# Editing a nanobody against a cyanobacterial thioesterase superfamily protein

The target was a thioesterase superfamily protein from Cyanobacteriota, possibly a single domain of it.

Target sequence: MSAIVYSEDREVQPQHCDVQNHLNNVVYVQWIQEIAIAAYRSKGYTREFDEKNQIIWFVRRHEVDYLAPAFVGDMIRLTTWVERGTLSTFFRQVEFMRVSDQKMMCRSLTEWCYFDANRNRPTKIPNEIKDVFLPDD

Starting nanobody (VHH): EVQLVESGGGQVETGGSLRLSCQASGSSSDPSVRAWFRQRPGKEREFVATIGRKKDTKTYGSSVKGRFTISRDNAKSTVYLQMNSLKPEDTAVYYCYAYWSGTESWGQGTQVTVSS

This is the structural model for those sequences.
Amino acid sequence: MSAIVYSEDREVQPQHCDVQNHLNNVVYVQWIQEIAIAAYRSKGYTREFDEKNQIIWFVRRHEVDYLAPAFVGDMIRLTTWVERGTLSTFFRQVEFMRVSDQKMMCRSLTEWCYFDANRNRPTKIPNEIKDVFLPDD
Amino acid sequence: EVQLVESGGGQVETGGSLRLSCQASGSSSDPSVRAWFRQRPGKEREFVATIGRKKDTKTYGSSVKGRFTISRDNAKSTVYLQMNSLKPEDTAVYYCYAYWSGTESWGQGTQVTVSS
């Protein structure tokens, strides 16, 4: 029953840009993590839930393709979903598309590992969470 | 810090309707995720509905899908929960929730009681 493609629109502001007046590559990474957490929270998985269940999500790897520069005033649609998973890892895609011309500005894939905080090791993602975020075959 | 205030709770008969409101104040930024949770008697708090910044991003718990509708009025910083076809098992304290830049905020809750 997973149909979760989570989206937010964000306007590029001067404080988001580097010295060349392009949306800063580091801000892309910041937004990648923010939208991933928002998508997770949007299904009811709050910080309170994670703490009660002794859960930590750990980012192992970001793969980021910077495809075109974005400028102050550009409205960027961030879209995210879990593309696939292993026993303990979700592979989450994020796309950054400029709304005005539908141009892809950036694309990323992030490895989010599911950790048991008590044992400090990867652990199986519960089937309940997999059913929410992974597509059915 | 975002402060959330619920309103609209009360008593209603089975099959009736209520509309809950949750107004956000404090921070100038609009929260990324706005949601409703509920706590039924003797149970843990459970997910009811969410809405993201973009109006089309809505999700519902299976027990309320088709009966409840979440909506958002950004000009008023307010999120609504329209509850239709209410059942006694919908009796709970309803909490609004917001997630904003690493911070979670909860309202104090509003009681909804559905009588047989």

The site joined a strand around target Tyr6 and Glu8 with a helical stretch from Ile37 to Glu48, interrupted by a loop carrying Gly44 and Thr46. Numbering is sequential along each chain, not an antibody scheme.

None of these binders was made or assayed; all structures and binding effects were computed. Each mutant carried edits to the binder and was compared with the template, the best design so far.

## Gly52Leu/Tyr97Arg/Gly102Arg

Gly52 in CDR2 grazed target Tyr6; in CDR3, Tyr97 packed on target Thr46 and Gly102 had no steady partner. The mutant was predicted to be deleterious and could not be placed confidently. Two added arginines may have been unwelcome near target Arg41 and Arg47.

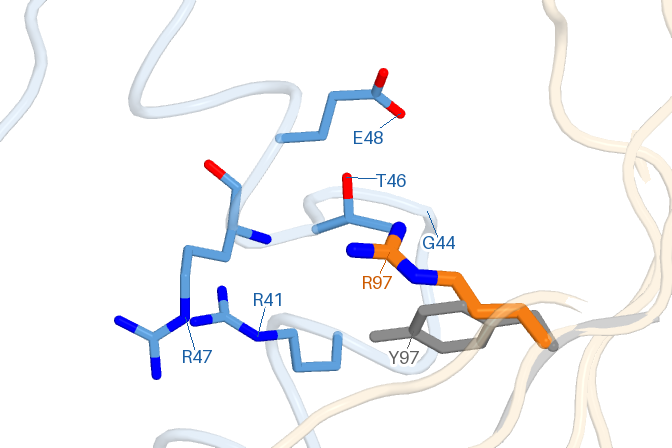
Tyr97Arg overlaid on the template pose near target Arg41, Thr46 and Arg47, with the old side chain gray, the new orange and target residues blue. Here and below, any dashes link polar atoms that lie close in one sampled model; some don't hold up in repeat predictions, and the text doesn't count them.

## Gly52Arg/Tyr97Lys/Tyr99Ile

Besides positions 52 and 97, this mutant changed CDR3's Tyr99, which lay against target Ile37, Ala38 and Arg41. Predicted affinity decreased, and no reliable pose emerged. Removing both rings plausibly cost packing surface.

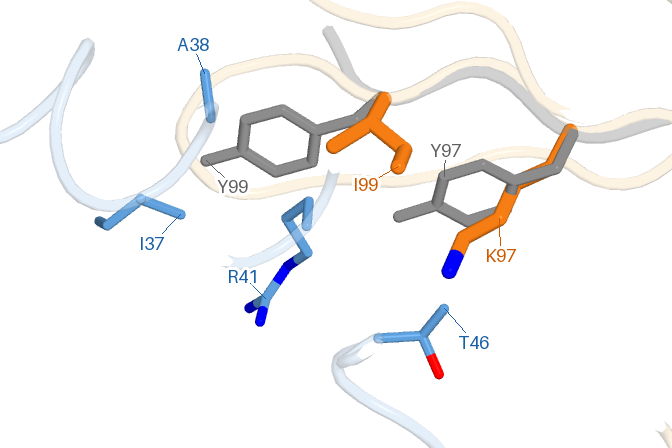
Tyr99Ile and Tyr97Lys overlaid on the template pose near target Ala38, Arg41 and Thr46.

## Ser32Asp/Val33Ile/Arg53Lys

In CDR1, Ser32 made a backbone hydrogen bond to target Tyr6, and Val33 touched target Ala38 and Ser42. CDR2's Arg53 formed a salt bridge with target Glu8, though near target Arg10. The edits were predicted to impair binding. The pose was uncertain, leaving the cause unresolved.

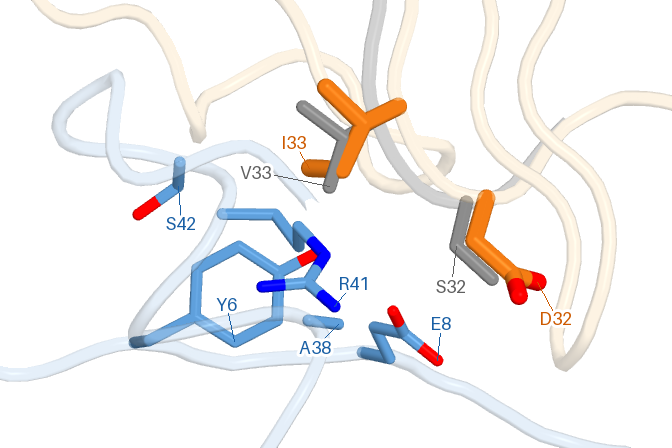
Val33Ile and Ser32Asp near target Tyr6, Glu8, Ala38 and Ser42.

## Arg53Gln/Thr59Glu/Tyr99Glu

Arg53 paired with target Glu8, Thr59 hydrogen-bonded to target Lys43, and Tyr99 covered the helix. The mutant was inferior by the score, with no dependable pose. Putting a carboxylate against nonpolar target Ile37 and Ala38 may have been costly.

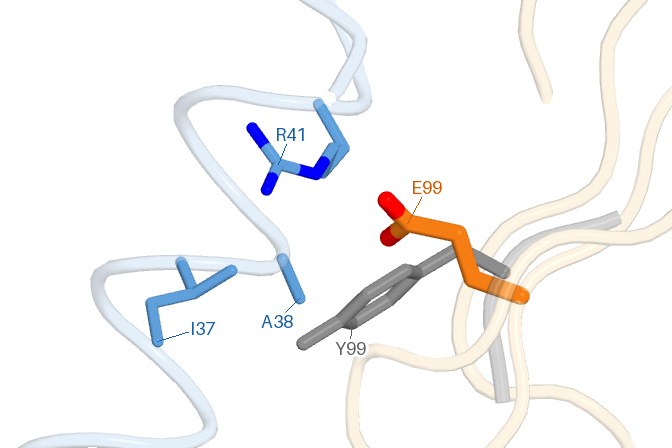
Tyr99Glu overlaid on the template pose near target Ile37, Ala38 and Arg41.

## Tyr97Asn/Tyr99Phe

Tyr97 rested on target Thr46 and Tyr99 on the adjoining helix. Predicted affinity decreased, and the placement became unreliable. Phenylalanine kept a ring where asparagine did not, making position 97 the likelier cause.

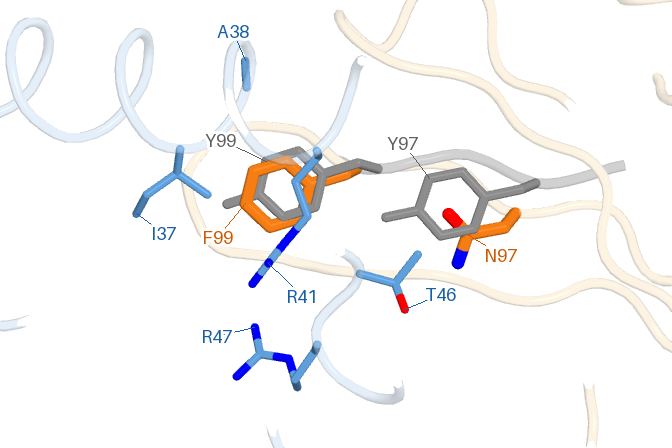
Tyr99Phe and Tyr97Asn near target Ala38, Arg41 and Thr46.

## Arg53Trp/Tyr99Arg/Gly102Pro

Arg53 bridged to target Glu8 and Tyr99 touched target Arg41, while Gly102 was free. The combination was predicted to be deleterious and gave no trustworthy complex. Arginine could have repelled target Arg41, and proline could have constrained CDR3.

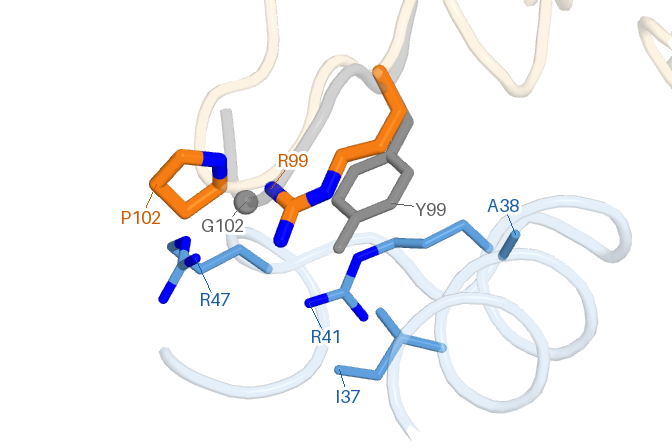
Tyr99Arg and Gly102Pro overlaid on the template pose near target Arg41 and Arg47.

## Ser29Thr/Ser32Asp/Lys54Val

Ser29 in CDR1 had no steady contact, Ser32 bonded to target Tyr6, and CDR2's Lys54 sat near the like-charged target Arg77. The mutant was inferior by the score. Without a settled pose, no contacts explained why.

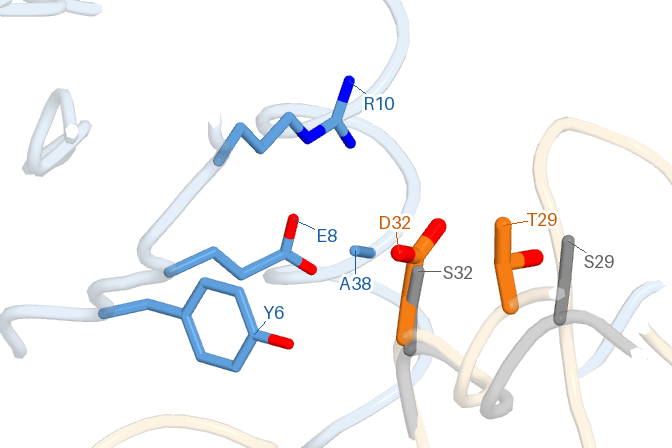
Ser32Asp and Ser29Thr near target Tyr6, Glu8 and Arg10.

## Gly52Gln/Tyr97Asp

Gly52 brushed target Tyr6, and Tyr97 covered target Thr46. These edits were predicted to impair binding, again leaving the pose in doubt. Every replacement of Tyr97 had accompanied a loss, suggesting that its ring mattered, although it was never edited alone.

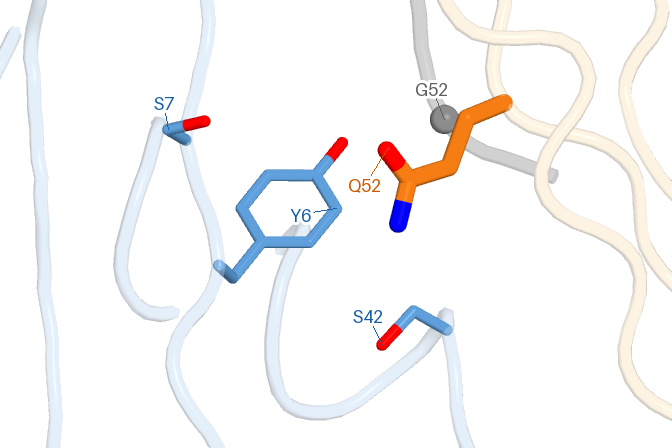
Gly52Gln near target Tyr6, Ser7 and Ser42.

## Asp30Ala/Lys54Val

Asp30 in CDR1 lacked a steady partner, and Lys54 faced target Arg77. Predicted affinity increased, and this mutant became the template.

Ala30 stayed out of contact, while Val54 packed on target Ser7, Glu8 and Asp9. Binder Val33 gained target Tyr6, but binder Lys55 now approached target Arg77. Valine, a compact, uncharged side chain, plausibly suited the strand. However, it had also appeared in a losing mutant, so Asp30Ala may have contributed.

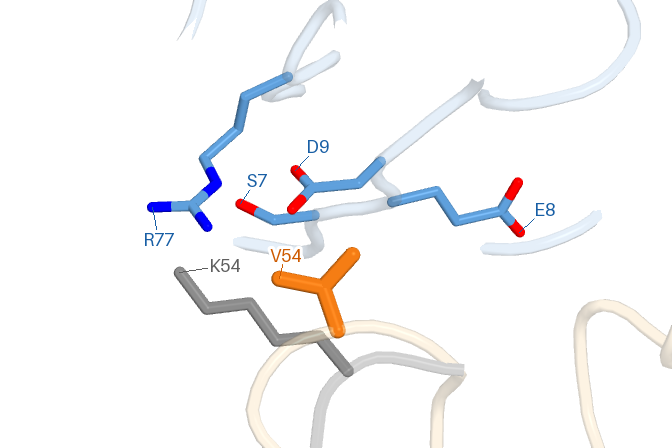
Lys54Val near target Ser7, Glu8, Asp9 and Arg77.

## Gly52Thr/Lys55Leu

Gly52 scarcely reached target Tyr6, and Lys55 in CDR2 lay close to target Arg77. The pair was predicted to be strongly beneficial and was carried forward.

Thr52 packed on target Tyr6, and Leu55 on target Val5, Tyr6 and Ser7. Binder Val54 reached target Arg77, and binder Glu104 added a salt bridge to target Arg47. Ser32 traded its backbone bond for another hydrogen bond to target Tyr6, while Val33 lost target Ala38 and Tyr99 lost target Ile37. Replacing charge repulsion with close packing probably outweighed those losses, though neither edit was isolated.

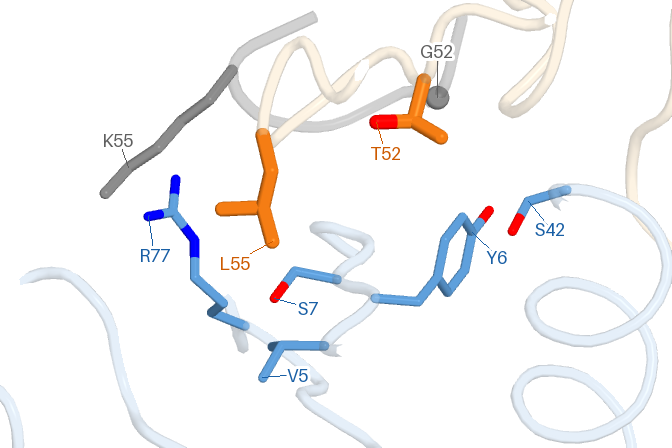
Lys55Leu and Gly52Thr near target Val5, Tyr6, Ser7 and Arg77.

## Thr50Leu/Gly102Gln

Thr50 in CDR2 touched target Ser42 and hydrogen-bonded to its backbone; Gly102 now made a backbone hydrogen bond to target Arg47. Predicted affinity decreased sharply, with no convincing pose. Leucine lacks threonine's hydroxyl, and glutamine may have disfavored a backbone shape that glycine allowed.

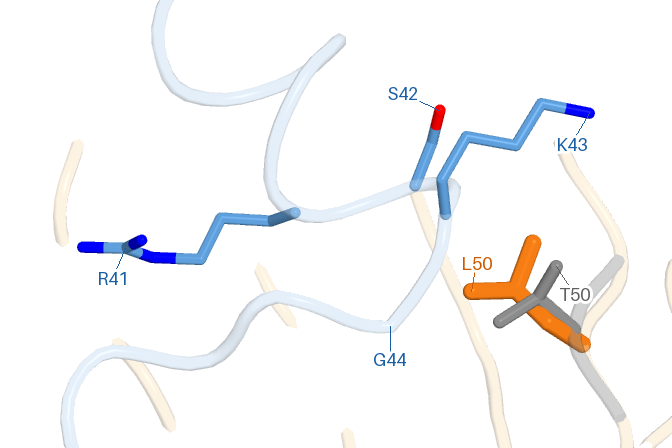
Thr50Leu near target Arg41, Ser42, Lys43 and Gly44.

## Ser32Arg/Thr52Ala

Ser32 hydrogen-bonded to target Tyr6 and Glu8, and Thr52 leaned on the same tyrosine. The mutant was far inferior by the score and had no secure placement. Arginine may have been too bulky despite the nearby glutamate, while alanine offered less packing surface.

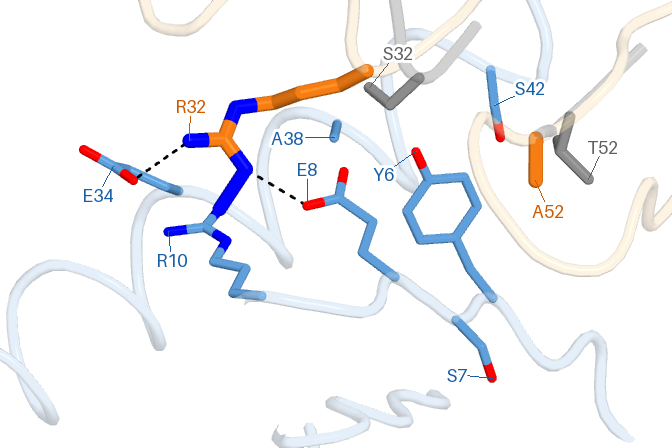
Ser32Arg and Thr52Ala near target Tyr6, Glu8 and Arg10.

## Ser32Asp/Val33Ile/Arg53Lys on the later template

Ser32 bonded to target Tyr6 and Glu8, Val33 touched target Tyr6 and Ser42, and Arg53 no longer had a steady partner. The edits were predicted to improve binding, making this mutant the template.

Ile33 kept valine's contacts and added target Ala38 and Arg41. Asp32 packed on target Glu8 despite their like charges, and Lys53 remained free. Fuller packing by isoleucine was a plausible, unisolated explanation. The same edits had impaired predicted binding in the starting design, perhaps because Arg53 still held a salt bridge there. An edit's effect can depend on its background.

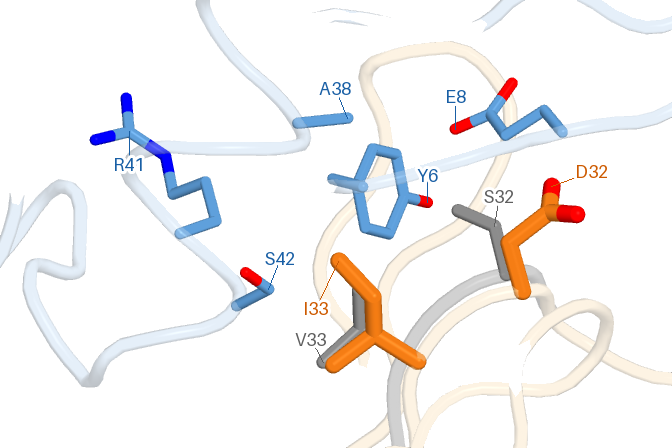
Val33Ile and Ser32Asp near target Tyr6, Glu8, Ala38, Arg41 and Ser42.

## Ile33His/Leu55Met

Ile33 spanned target Tyr6, Ala38, Arg41 and Ser42, while Leu55 covered target Val5 through Ser7. Predicted affinity decreased.

Both replacements lost target Tyr6, and His33 also lost target Ala38. Binder Glu104 gave up its salt bridge to target Arg41. New contacts from binder Phe47 to target Lys43 and binder Ser101 to target Glu34 apparently did not compensate.

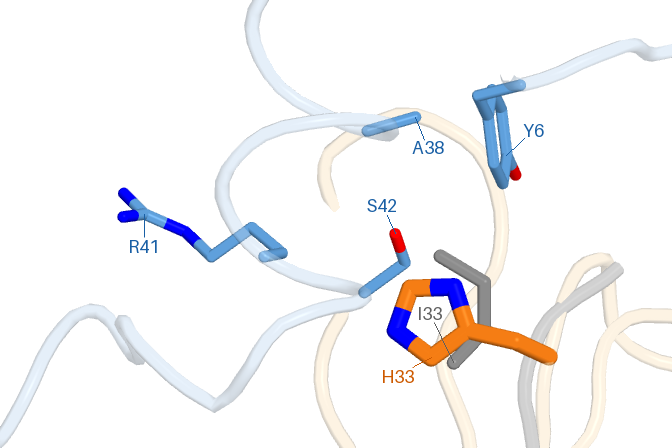
Ile33His near target Tyr6, Ala38, Arg41 and Ser42.

## Leu55Ile/Tyr99Val

Leu55 lay along the target strand, and Tyr99 against target Ala38 and Arg41. The edits were predicted to be strongly deleterious, and the pose became doubtful. Both substitutes were hydrophobic, so shape or reach probably mattered: isoleucine branches nearer the backbone than leucine, and valine is much shorter than tyrosine.

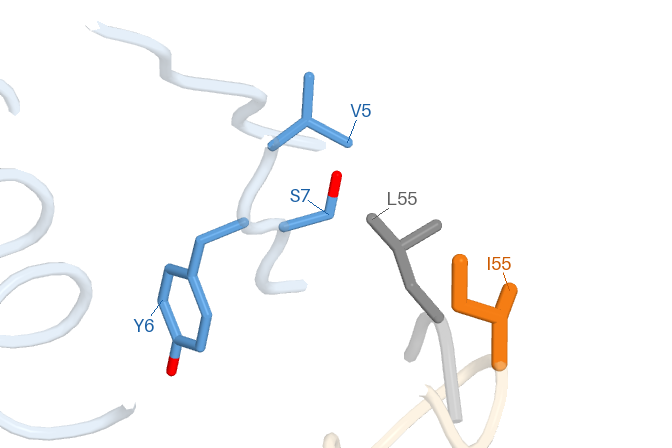
Leu55Ile overlaid on the template pose near target Val5, Tyr6 and Ser7.

## Ile33Leu/Gly102His

Ile33 bridged the target's strand and helix, and Gly102 bonded to target Arg47. The mutant was far inferior by the score.

Leu33 kept target Arg41 and Ser42 but lost Tyr6 and Ala38, as histidine had. His102 packed on and hydrogen-bonded to target Glu34 instead of Arg47. Poorer filling at position 33, a shifted CDR3, or both could account for the drop.

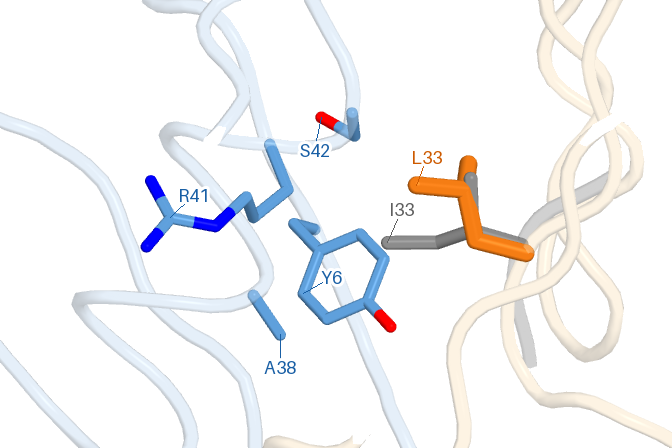
Ile33Leu near target Tyr6, Ala38, Arg41 and Ser42.

## Leu55Ser/Tyr99Arg/Gly102Val

Leu55 packed on the strand, Tyr99 on the helix, and Gly102 held target Arg47. The edits were predicted to impair binding severely, with no credible pose. Lost nonpolar surface, repulsion from target Arg41 and a stiffer loop were all possible causes.

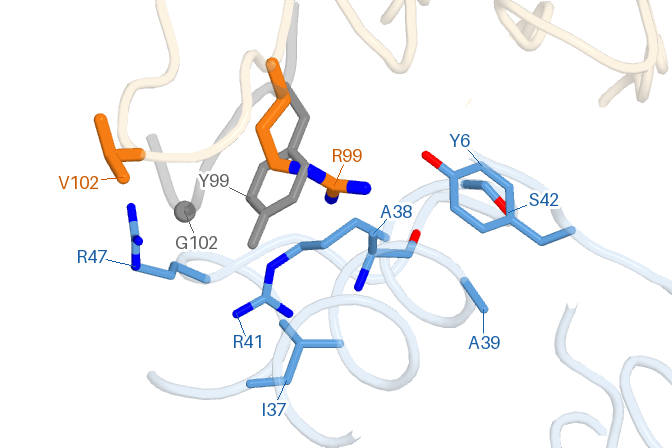
Tyr99Arg and Gly102Val overlaid on the template pose near target Ala38, Arg41 and Arg47.

## Asp32Glu/Tyr99Phe

Asp32 sat against target Glu8, and Tyr99 against target Ala38 and Arg41. The pair was predicted to be neutral, so the template stayed. Both substitutes kept the same contacts, suggesting that the ring at position 99 mattered more than its hydroxyl.

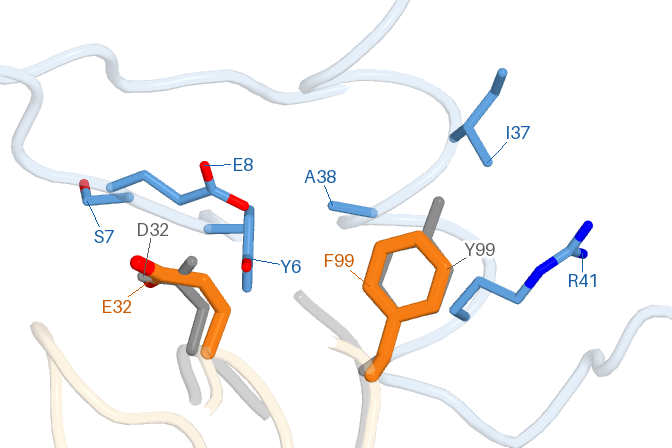
Tyr99Phe and Asp32Glu near target Glu8, Ala38 and Arg41.

## The final design

The best design carried Asp30Ala/Ser32Asp/Val33Ile/Gly52Thr/Arg53Lys/Lys54Val/Lys55Leu. It was far superior to the start by the score, with a confidently predicted interface.

Final sequence: EVQLVESGGGQVETGGSLRLSCQASGSSSAPDIRAWFRQRPGKEREFVATITKVLDTKTYGSSVKGRFTISRDNAKSTVYLQMNSLKPEDTAVYYCYAYWSGTESWGQGTQVTVSS

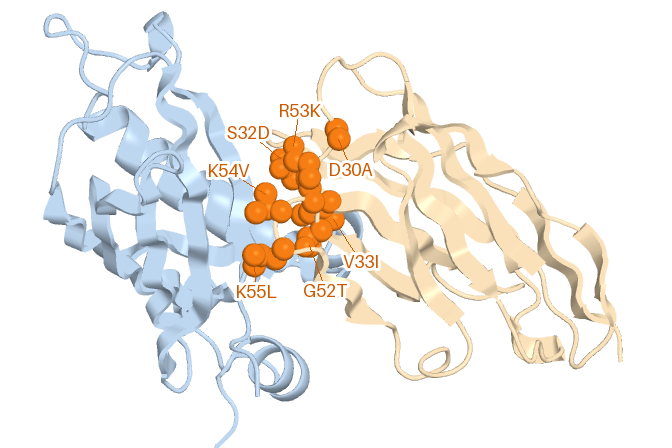
The final complex, with the target pale blue, the binder pale orange and side chains differing from the start as orange spheres.

## What this target wants from a binder

The predictions favored uncharged packing along the target strand: binder Thr52 and Leu55 on target Tyr6, with Val54 beside them. Binder Ile33 linked that tyrosine to the helix, which leucine and histidine did not. Position 32 tolerated either acidic residue.

On the helical side, the favored designs kept an aromatic ring at binder position 99 and glycine at 102. Binder Phe37, Tyr97 and Trp106 gathered around target Thr46, while Thr50 and Thr59 hydrogen-bonded to target Ser42 and Lys43. Binder Glu104 paired with target Arg41 and Arg47, and binder Arg45 with target Glu48. Several of these positions were never varied.

The predictions argued against lysines near target Arg77, added positive charge in CDR3, long side chains at binder position 52, and removing the rings at 97 or 99. Because edits always came in groups, these preferences remain inferences.